Nanobody mutations at the surface of chaperone NapD

The target, chaperone NapD from Hyphomicrobiales: MHEAVVISSLIVHARPAEMAVVRAAIAAMPGAEIHADDAAGRLIVVLETVSDRELTEMTTAIGAIGGVVGVNLVYHHTEGSAAKPAQPIRE

The starting nanobody (both chains numbered sequentially, with no antibody scheme): QVQLVESGGGLVQAGGSLRLSCAASGFTISGGYAAWYRQAPGKEREWVAAISPRGDRTKYADSVKGRFTISRDNAKNTVYLQMNSLKPEDTAVYYCYVTSRGQYWGQGTQVTVSA

A model of the two together, with the target as the first chain:
Amino acid sequence: MHEAVVISSLIVHARPAEMAVVRAAIAAMPGAEIHADDAAGRLIVVLETVSDRELTEMTTAIGAIGGVVGVNLVYHHTEGSAAKPAQPIRE
Amino acid sequence: QVQLVESGGGLVQAGGSLRLSCAASGFTISGGYAAWYRQAPGKEREWVAAISPRGDRTKYADSVKGRFTISRDNAKNTVYLQMNSLKPEDTAVYYCYVTSRGQYWGQGTQVTVSA
């Protein structure tokens, strides 16, 4: 059974010296797109996942990449459900 | 105690097929992101294929699209790479990669494709 698509925005914090490795690893992940990054080691990543469970799993996986020091979920939205409420931003 | 072990590599003629397996021990791959990388002599390690934690989504490097299929069997704690229509340029050591609560690499398995 297909669940609704979950679209999420994350701020990924990486050590600046490891940005190239982190960027490549995230770019390889299914459903992940890097929308912006900077020299300070911040990346804006948009994830498309099949469920909130997969979002949690992918966020944990991103956090385990060598050089990543933090992952913050900024916003997420579930498509395919009518009139769903916005989820609170987690810090 | 924690490890990923690849198997299934070998020598094959161009046009042939191989299936690689990557078995995890000491941790579970269920809920983890998995990928295959490869490294040919004198080249940088390159990404080949990736699969989402539950297997719902896959992604492939352009050079292998349509020929390689990544899959997983979470009950067997194993990730697979089916390689069809092999070419000499696919010759490399293939590495399994998993991230979940930690980051894990396998030791690699040699794939050699002869003309």
């Amino acid at each position: 059974m297909h669940e609704a698509v979950v679209i999420s925005s994350l701020i990924v914090h990486a050590r600046p010296a490891e940005m190239a490795v982190v960027r490549a690893a995230i770019a390889a992940m299914p459903g992940a797109e890097i929308h912006a990054d900077d020299a300070a080691g911040r990346l804006i990543v948009v994830l498309e996942t099949v469920s909130d469970r997969e979002l949690t799993e992918m966020t944990t996986a991103i956090g385990a990449i060598g050089g990543v020091v933090g992952v913050n979920l900024v916003y997420h939205h579930t498509e395919g459900s009518a009139a769903k409420p916005a989820q609170p931003i987690r810090e | 105690q924690v490890q990923l072990v690849e198997s299934g590599g070998g020598l094959v003629q161009a046009g042939g097929s191989l299936r690689l397996s990557c078995a995890a021990s000491g941790f579970t791959i269920s809920g983890g992101y998995a990928a295959w990388y490869r490294q040919a002599p004198g080249k940088e390690r390159e990404w080949v294929a990736a699969i989402s934690p539950r297997g719902d989504r896959t992604k492939y490097a352009d050079s292998v699209k349509g020929r390689f299929t990544i899959s997983r069997d979470n009950a067997k704690n194993t990730v697979y790479l089916q390689m069809n229509s092999l070419k000499p340029e696919d010759t490399a050591v293939y590495y399994c990669y998993v991230t979940s609560r930690g980051q894990y690499w396998g030791q690699g398995t040699q794939v050699t494709v002869s003309a």

Every structure and binding outcome here was predicted by computation, not measured.

1. The first variant changed the binder's glycine 31 to asparagine and threonine 99 to tryptophan. Gly31, in CDR1, grazed the target's Glu57, while Thr99, in CDR3, packed on the target's helical Ala61 and hydrogen-bonded to its backbone. The mutations loosened the predicted hold, leaving the starting design as the incumbent. Trp99 reached the target's Met29, Ala61 and Ile65, but Asn31 found no steady partner and the binder's Pro53 lost the target's Glu54 and Glu57. The bulky ring may have displaced the binder.

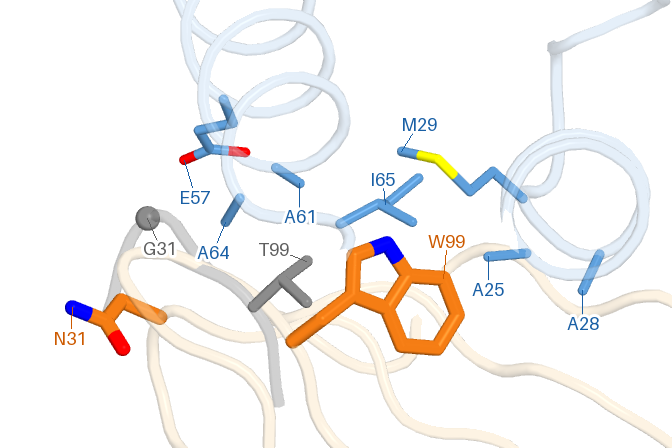
Threonine 99 to tryptophan and glycine 31 to asparagine near the target's Met29, Glu57, Ala61 and Ile65, with old side chains gray, new ones orange and target residues blue. Each close-up shows one of several predicted models, with close polar atoms joined by dashes; the discussion ignores those that don't recur across predictions.

2. Aspartate 56 to tyrosine accompanied threonine 99 to asparagine. Asp56, in CDR2, lay against the target's Val50, near the like-charged Glu54, and Thr99 held the target's Ala61. The variant was expected to bind less tightly and was dropped. Both new residues kept those contacts, and the charge repulsion disappeared. However, the binder's Gln103 lost the target's Ile65 and Gly66, which may have outweighed that relief.

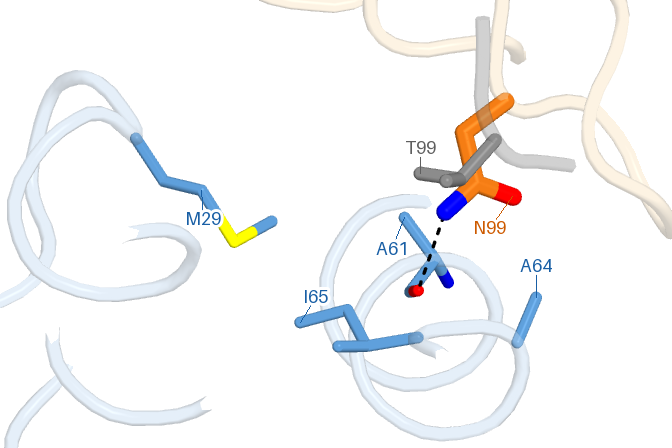
Threonine 99 to asparagine beside the target's Met29, Ala61, Ala64 and Ile65.

3. This variant combined alanine 50 to isoleucine with arginine 57 to asparagine in CDR2. Ala50 rested on the target's Pro30. Arg57 did too, and held the target's Glu48 by a salt bridge and a backbone hydrogen bond. Against the incumbent, predicted binding was far weaker. No reliable complex emerged, so the reason is conjecture: asparagine cannot form that salt bridge, and isoleucine may crowd Pro30.

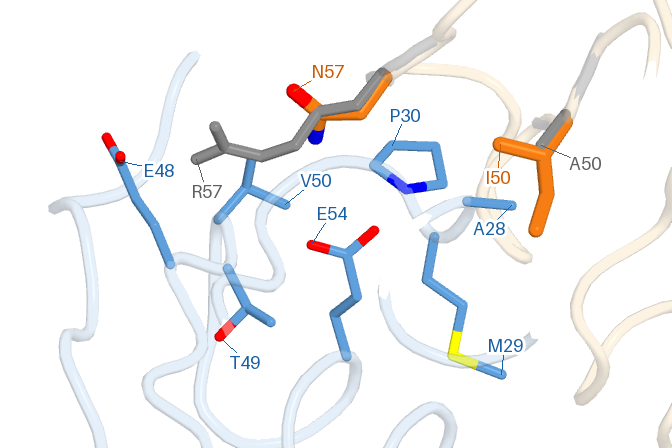
Arginine 57 to asparagine and alanine 50 to isoleucine, overlaid on the earlier design's pose, near the target's Pro30 and Glu48.

4. In CDR3, serine 100 to lysine joined glycine 102 to serine. Ser100 skimmed the target's Thr60, Ala61 and Ala64, and Gly102 skimmed Ala64. The modelled binding improved, and this variant became the incumbent. Both new side chains remained peripheral, so their contacts did not explain the gain. The binder's Thr99 added packing on the target's Ala64, perhaps reflecting a better-seated loop.

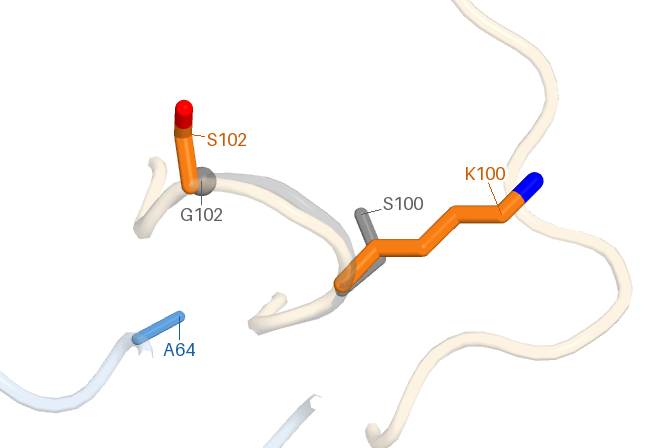
Serine 100 to lysine and glycine 102 to serine beside the target's Ala64.

5. The next mutations were alanine 34 to proline, serine 52 to asparagine, threonine 99 to leucine and serine 102 to alanine. Ala34 had no steady partner, Ser52 brushed the target's Pro30 and Glu54, Thr99 packed on Ala61 and Ala64, and Ser102 grazed Ala64. Predicted affinity rose above the incumbent's, and all four were carried forward. Leu99 gave up a backbone hydrogen bond but spanned the target's Met29, Ala61, Ala64 and Ile65, a nonpolar patch that plausibly suits leucine. Asn52 packed on the target's Pro30, and the binder's Arg54 gained a salt bridge to its Glu3. No single mutation could take the credit.

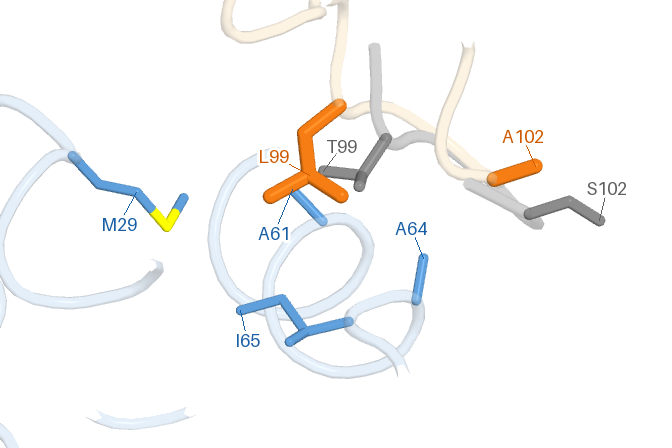
Threonine 99 to leucine and serine 102 to alanine near the target's Met29, Ala61, Ala64 and Ile65.

6. Tyrosine 33 to lysine was paired with leucine 99 to methionine. Tyr33, in CDR1, packed on the target's Met29, Met58 and Ala61, adjoining the patch under Leu99. The pair seemed to hurt predicted binding badly and was discarded. The binder had no dependable placement. A charged chain was probably a poor substitute for a ring on this nonpolar surface, though methionine may have contributed.

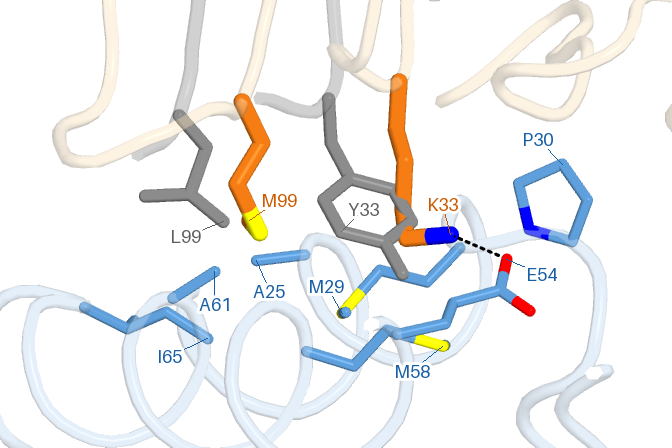
Tyrosine 33 to lysine and leucine 99 to methionine near the target's Met29, Met58, Ala61 and Ile65.

7. The same positions changed differently, tyrosine 33 to tryptophan and leucine 99 to threonine, again replacing residues that shared the target's Met29 and Ala61. The computed hold was looser than the incumbent's. Trp33 kept tyrosine's contacts and added the target's Pro30. Thr99 recovered its hydrogen bond to Ala61 but lost Met29, Ala64 and Ile65, suggesting that covering this patch mattered more than the bond.

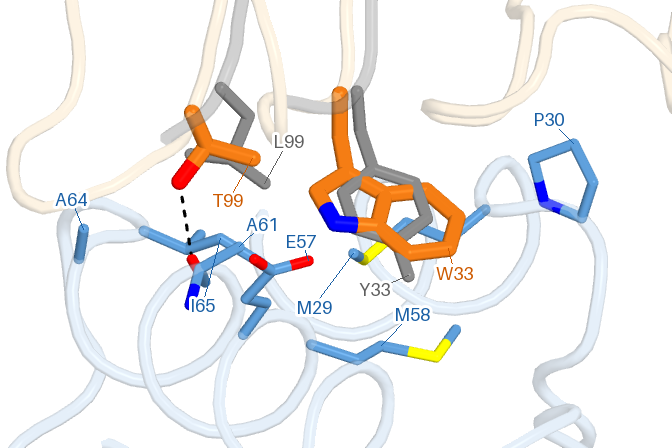
Tyrosine 33 to tryptophan and leucine 99 to threonine near the target's Met29, Pro30, Met58, Ala61 and Ile65.

8. This variant carried tyrosine 33 to phenylalanine, isoleucine 51 to methionine, proline 53 to glycine and threonine 58 to glutamate. Tyr33 sat on the target's Met29, Met58 and Ala61, Ile51 and Thr58 grazed its Pro30, and Pro53 grazed its Glu54 and Glu57. The binder was expected to bind less tightly, so the incumbent stayed. Phe33 preserved the ring's packing, and Met51 and Glu58 remained marginal. Gly53 made no lasting contact and may have left CDR2 too flexible.

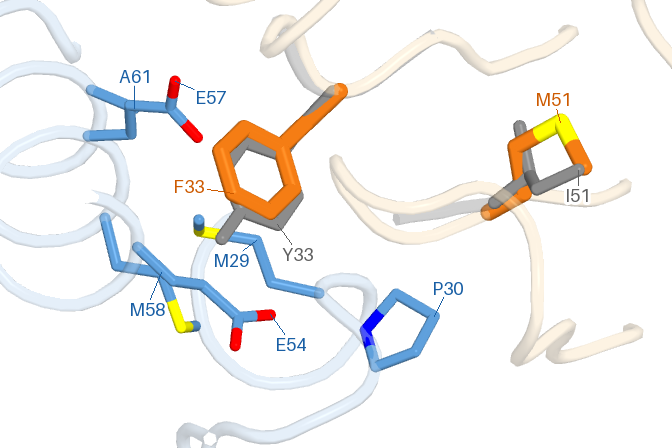
Tyrosine 33 to phenylalanine and isoleucine 51 to methionine near the target's Met29, Pro30, Met58 and Ala61.

9. Asparagine 52 to isoleucine came with lysine 100 to leucine. Asn52 packed on the target's Pro30, while Lys100 lightly touched its Thr60, Ala61 and Ala64. Compared with the incumbent, modelled binding was much weaker. No credible arrangement was found. Position 52 lies near the target's acidic Glu54, where a branched hydrocarbon may fit poorly, but the mutations were not separated.

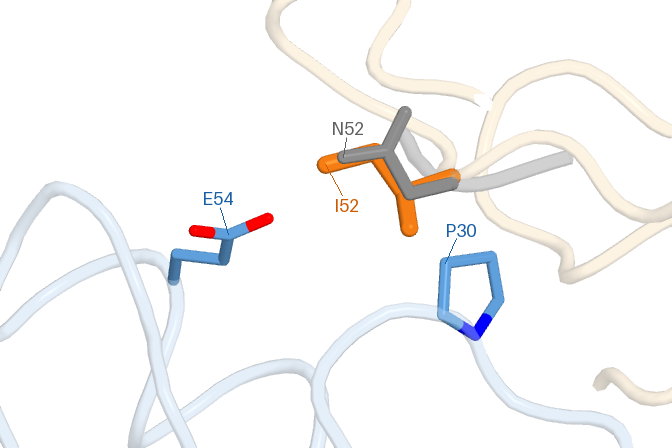
Asparagine 52 to isoleucine beside the target's Pro30 and Glu54.

10. Arginine 54 to glutamine was combined with alanine 102 to isoleucine. Arg54, in CDR2, formed a salt bridge with the target's Glu3 and packed on its Val50, whereas Ala102 only brushed its Ala64. The prediction was for far worse binding, and neither mutation was kept. Gln54 retained Val50 without the salt bridge. Ile102 gained nothing, and its neighbor Gln103 lost the target's Ile65, so added bulk may have disturbed CDR3.

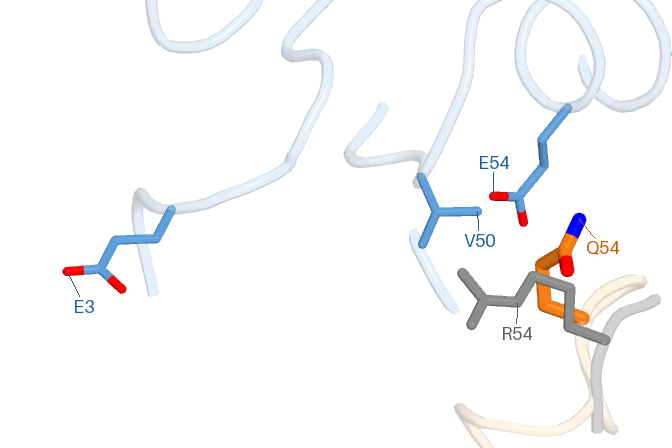
Arginine 54 to glutamine near the target's Glu3, Val50 and Glu54.

11. The mutations were threonine 58 to valine, lysine 59 to leucine, leucine 99 to methionine and alanine 102 to valine. Lys59 hydrogen-bonded to the backbone of the target's Ala27, Met29 and Ala32. Leu99 covered the nonpolar patch, while Thr58 and Ala102 grazed the target's Pro30 and Ala64, respectively. Predicted affinity sank far below the incumbent's. The docking was too uncertain to read, but leucine cannot donate lysine's side-chain hydrogen bonds, a likely cost.

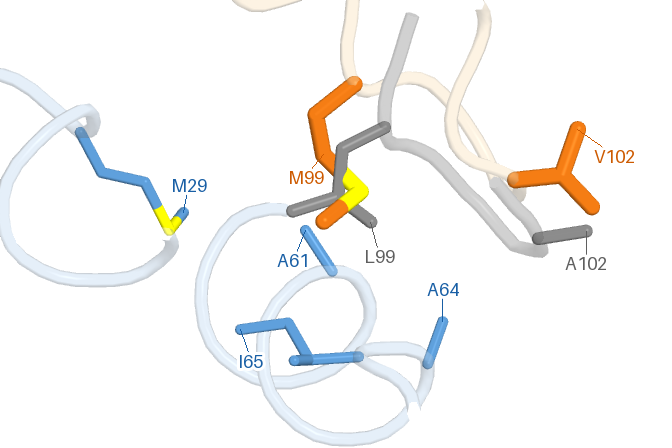
Leucine 99 to methionine and alanine 102 to valine near the target's Met29, Ala61, Ala64 and Ile65.

12. This variant changed asparagine 52 to methionine, arginine 54 to leucine, leucine 99 to tryptophan and lysine 100 to isoleucine. Asn52 had touched the target's Pro30, Arg54 its Glu3 and Val50, Leu99 its nonpolar patch, and Lys100 the edge of the Ala61 helix. The set appeared very harmful in the prediction and was dropped. No trustworthy complex formed. Tryptophan may again have been oversized, and nonpolar CDR2 residues may suit the nearby glutamates poorly.

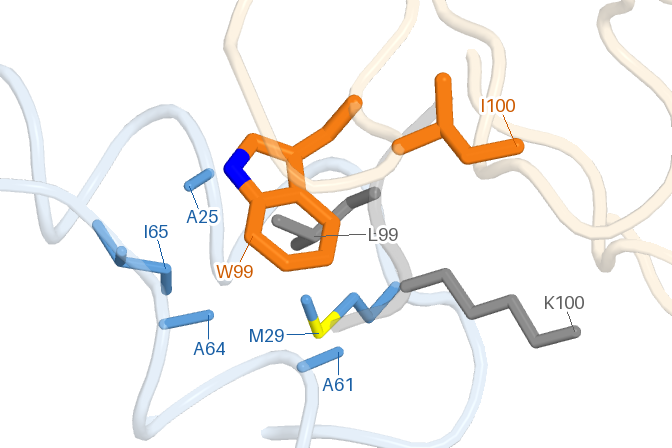
Leucine 99 to tryptophan and lysine 100 to isoleucine near the target's Met29, Ala61, Ala64 and Ile65.

13. Tyrosine 33 to arginine came with alanine 50 to serine, isoleucine 51 to serine and arginine 54 to glutamate. Tyr33 had covered the target's Met29, Met58 and Ala61, Ala50 and, lightly, Ile51 had met its Pro30, and Arg54 had paired with its Glu3. The predicted hold was far looser than the incumbent's. Arg33 gained a salt bridge to the target's Glu57 but lost Ala61, and Ser50 shifted to the target's Ala28. The binder's new Glu54 found no partner, and its Arg57 lost the salt bridge to the target's Glu48. New charge pairs apparently could not offset these losses.

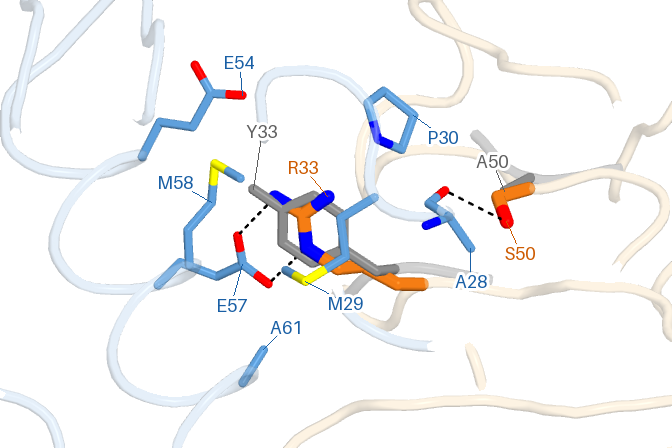
Tyrosine 33 to arginine and alanine 50 to serine near the target's Ala28, Met29, Pro30, Glu57 and Met58.

14. Tyrosine 33 to arginine was next paired with alanine 50 to methionine, replacing the ring on the target's Met29, Met58 and Ala61 and the methyl group on its Pro30. The variant was expected to bind much less tightly and was set aside. Met50 spread over the target's Ala28, Met29 and Pro30, but Arg33 again missed Ala61. This supported a preference for a ring at position 33, although methionine's bulk could also have hurt.

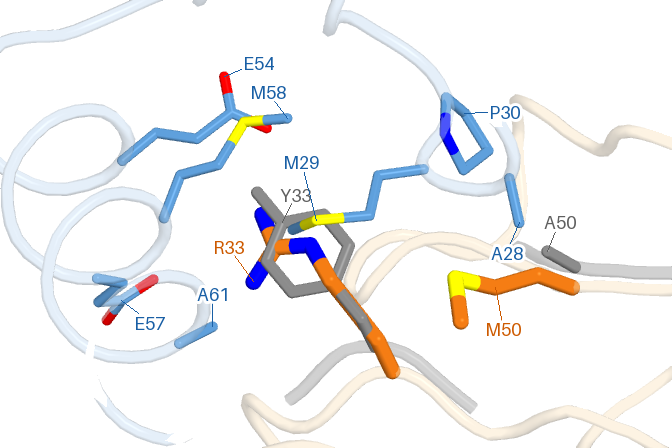
Tyrosine 33 to arginine and alanine 50 to methionine near the target's Ala28, Met29, Pro30, Met58 and Ala61.

15. Glycine 31 to asparagine accompanied lysine 59 to asparagine. Gly31 brushed the target's Glu57, and Lys59 bonded to the backbone of its Ala27, Met29 and Ala32. Against the incumbent, computed binding was weaker. Asn31 now packed on Glu57. Asn59 kept packing on the target's Pro30 but hydrogen-bonded only to Ala28, probably being too short to replace lysine.

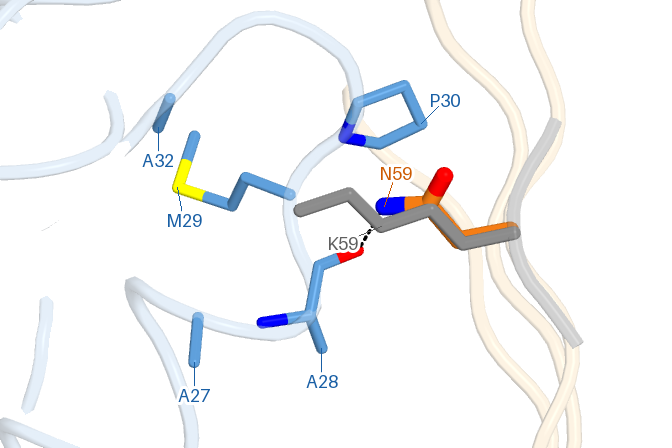
Lysine 59 to asparagine beside the target's Ala27, Ala28, Met29, Pro30 and Ala32.

16. Arginine 54 to serine joined aspartate 56 to serine. Arg54 held the target's Glu3 and Val50, while Asp56 by now had no steady partner. The prediction was for better binding, making this variant the incumbent. Both serines made only glancing contact, but the binder's Tyr33 gained a hydrogen bond to the target's Glu54 and packing on Glu57, and its Pro53 settled on the target's Glu54. Small, neutral residues may have let the loop seat better, and the Glu3 salt bridge appeared dispensable.

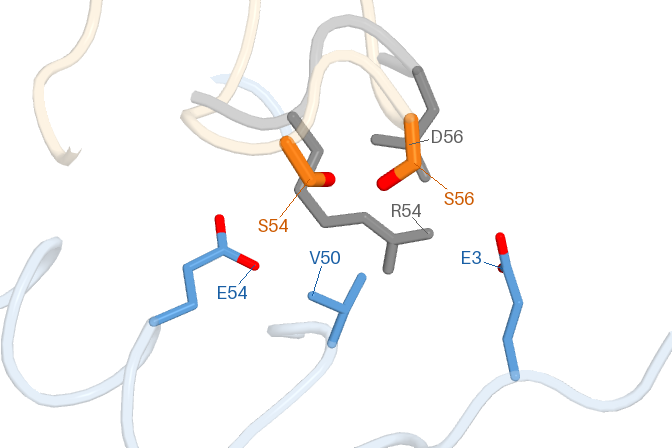
Arginine 54 to serine and aspartate 56 to serine near the target's Glu3, Val50 and Glu54.

17. Isoleucine 51 to methionine was combined with leucine 99 to isoleucine. Ile51 grazed the target's Pro30, and Leu99 spanned its Met29, Ala61, Ala64 and Ile65. Predicted affinity fell far below the incumbent's. Met51 stayed marginal, while Ile99 lost Met29. The binder's Tyr33 also lost the target's Glu54 and Glu57, and its Gln103 lost the bond to the target's Gly66. Isoleucine branches nearer the backbone and may fit the patch less well, though Met51 could share the blame.

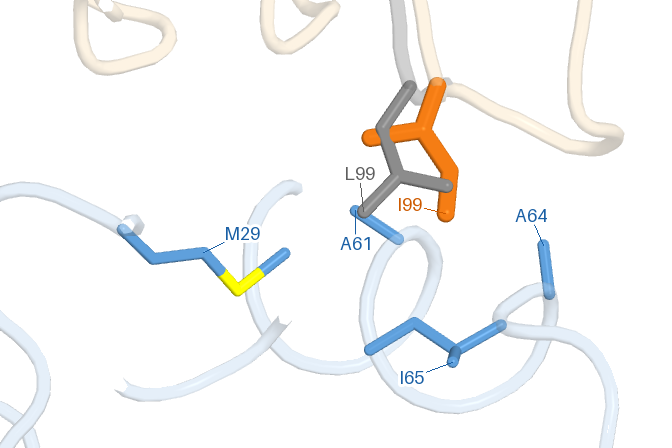
Leucine 99 to isoleucine beside the target's Met29, Ala61, Ala64 and Ile65.

The best design was variant 16, which carried Pro34, Asn52, Ser54, Ser56, Leu99, Lys100 and Ala102. It was predicted to bind far better than the start, with a confidently modelled interface.

Its sequence: QVQLVESGGGLVQAGGSLRLSCAASGFTISGGYPAWYRQAPGKEREWVAAINPSGSRTKYADSVKGRFTISRDNAKNTVYLQMNSLKPEDTAVYYCYVLKRAQYWGQGTQVTVSA

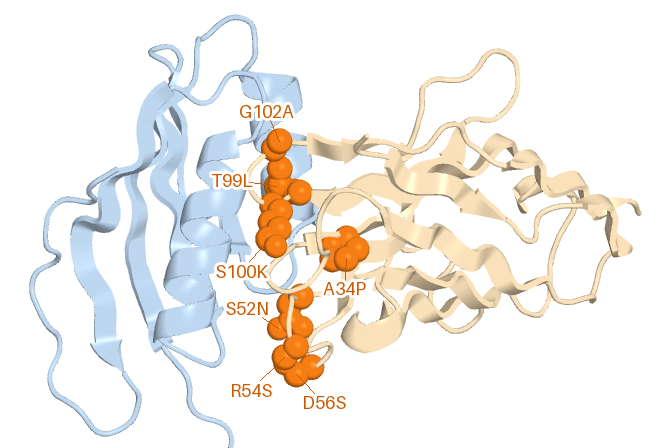
The whole final complex, with the target pale blue, the binder pale orange and side chains that differ from the start as orange spheres.

The predictions favored a binder that covered NapD's nonpolar surface with well-fitted side chains. Leucine at binder position 99 spanned the target's Met29, Ala61, Ala64 and Ile65. Tyrosine at 33 laid its ring on the target's Met29, Met58 and Ala61 while hydrogen-bonding to Glu54. The binder's Trp47 and small Ala50 met the target's Ala28 and Pro30, and its Pro53 packed on the target's Glu54 and Glu57.

Around this core, the predictions favored polar anchors: the binder's Asn52 to the target's Glu54, Arg57 to Glu48, Lys59 to the backbone of Ala27, and Gln103 to the backbone of Gly66. Small residues suited binder positions 54, 56 and 102. The predictions disfavored positive charge at 33, bulk at 50 or 102, nonpolar replacements at 52 or 59, shorter chains at 57 or 59, and every tested alternative to leucine at 99. Because mutations always came in groups, these preferences remain inferences.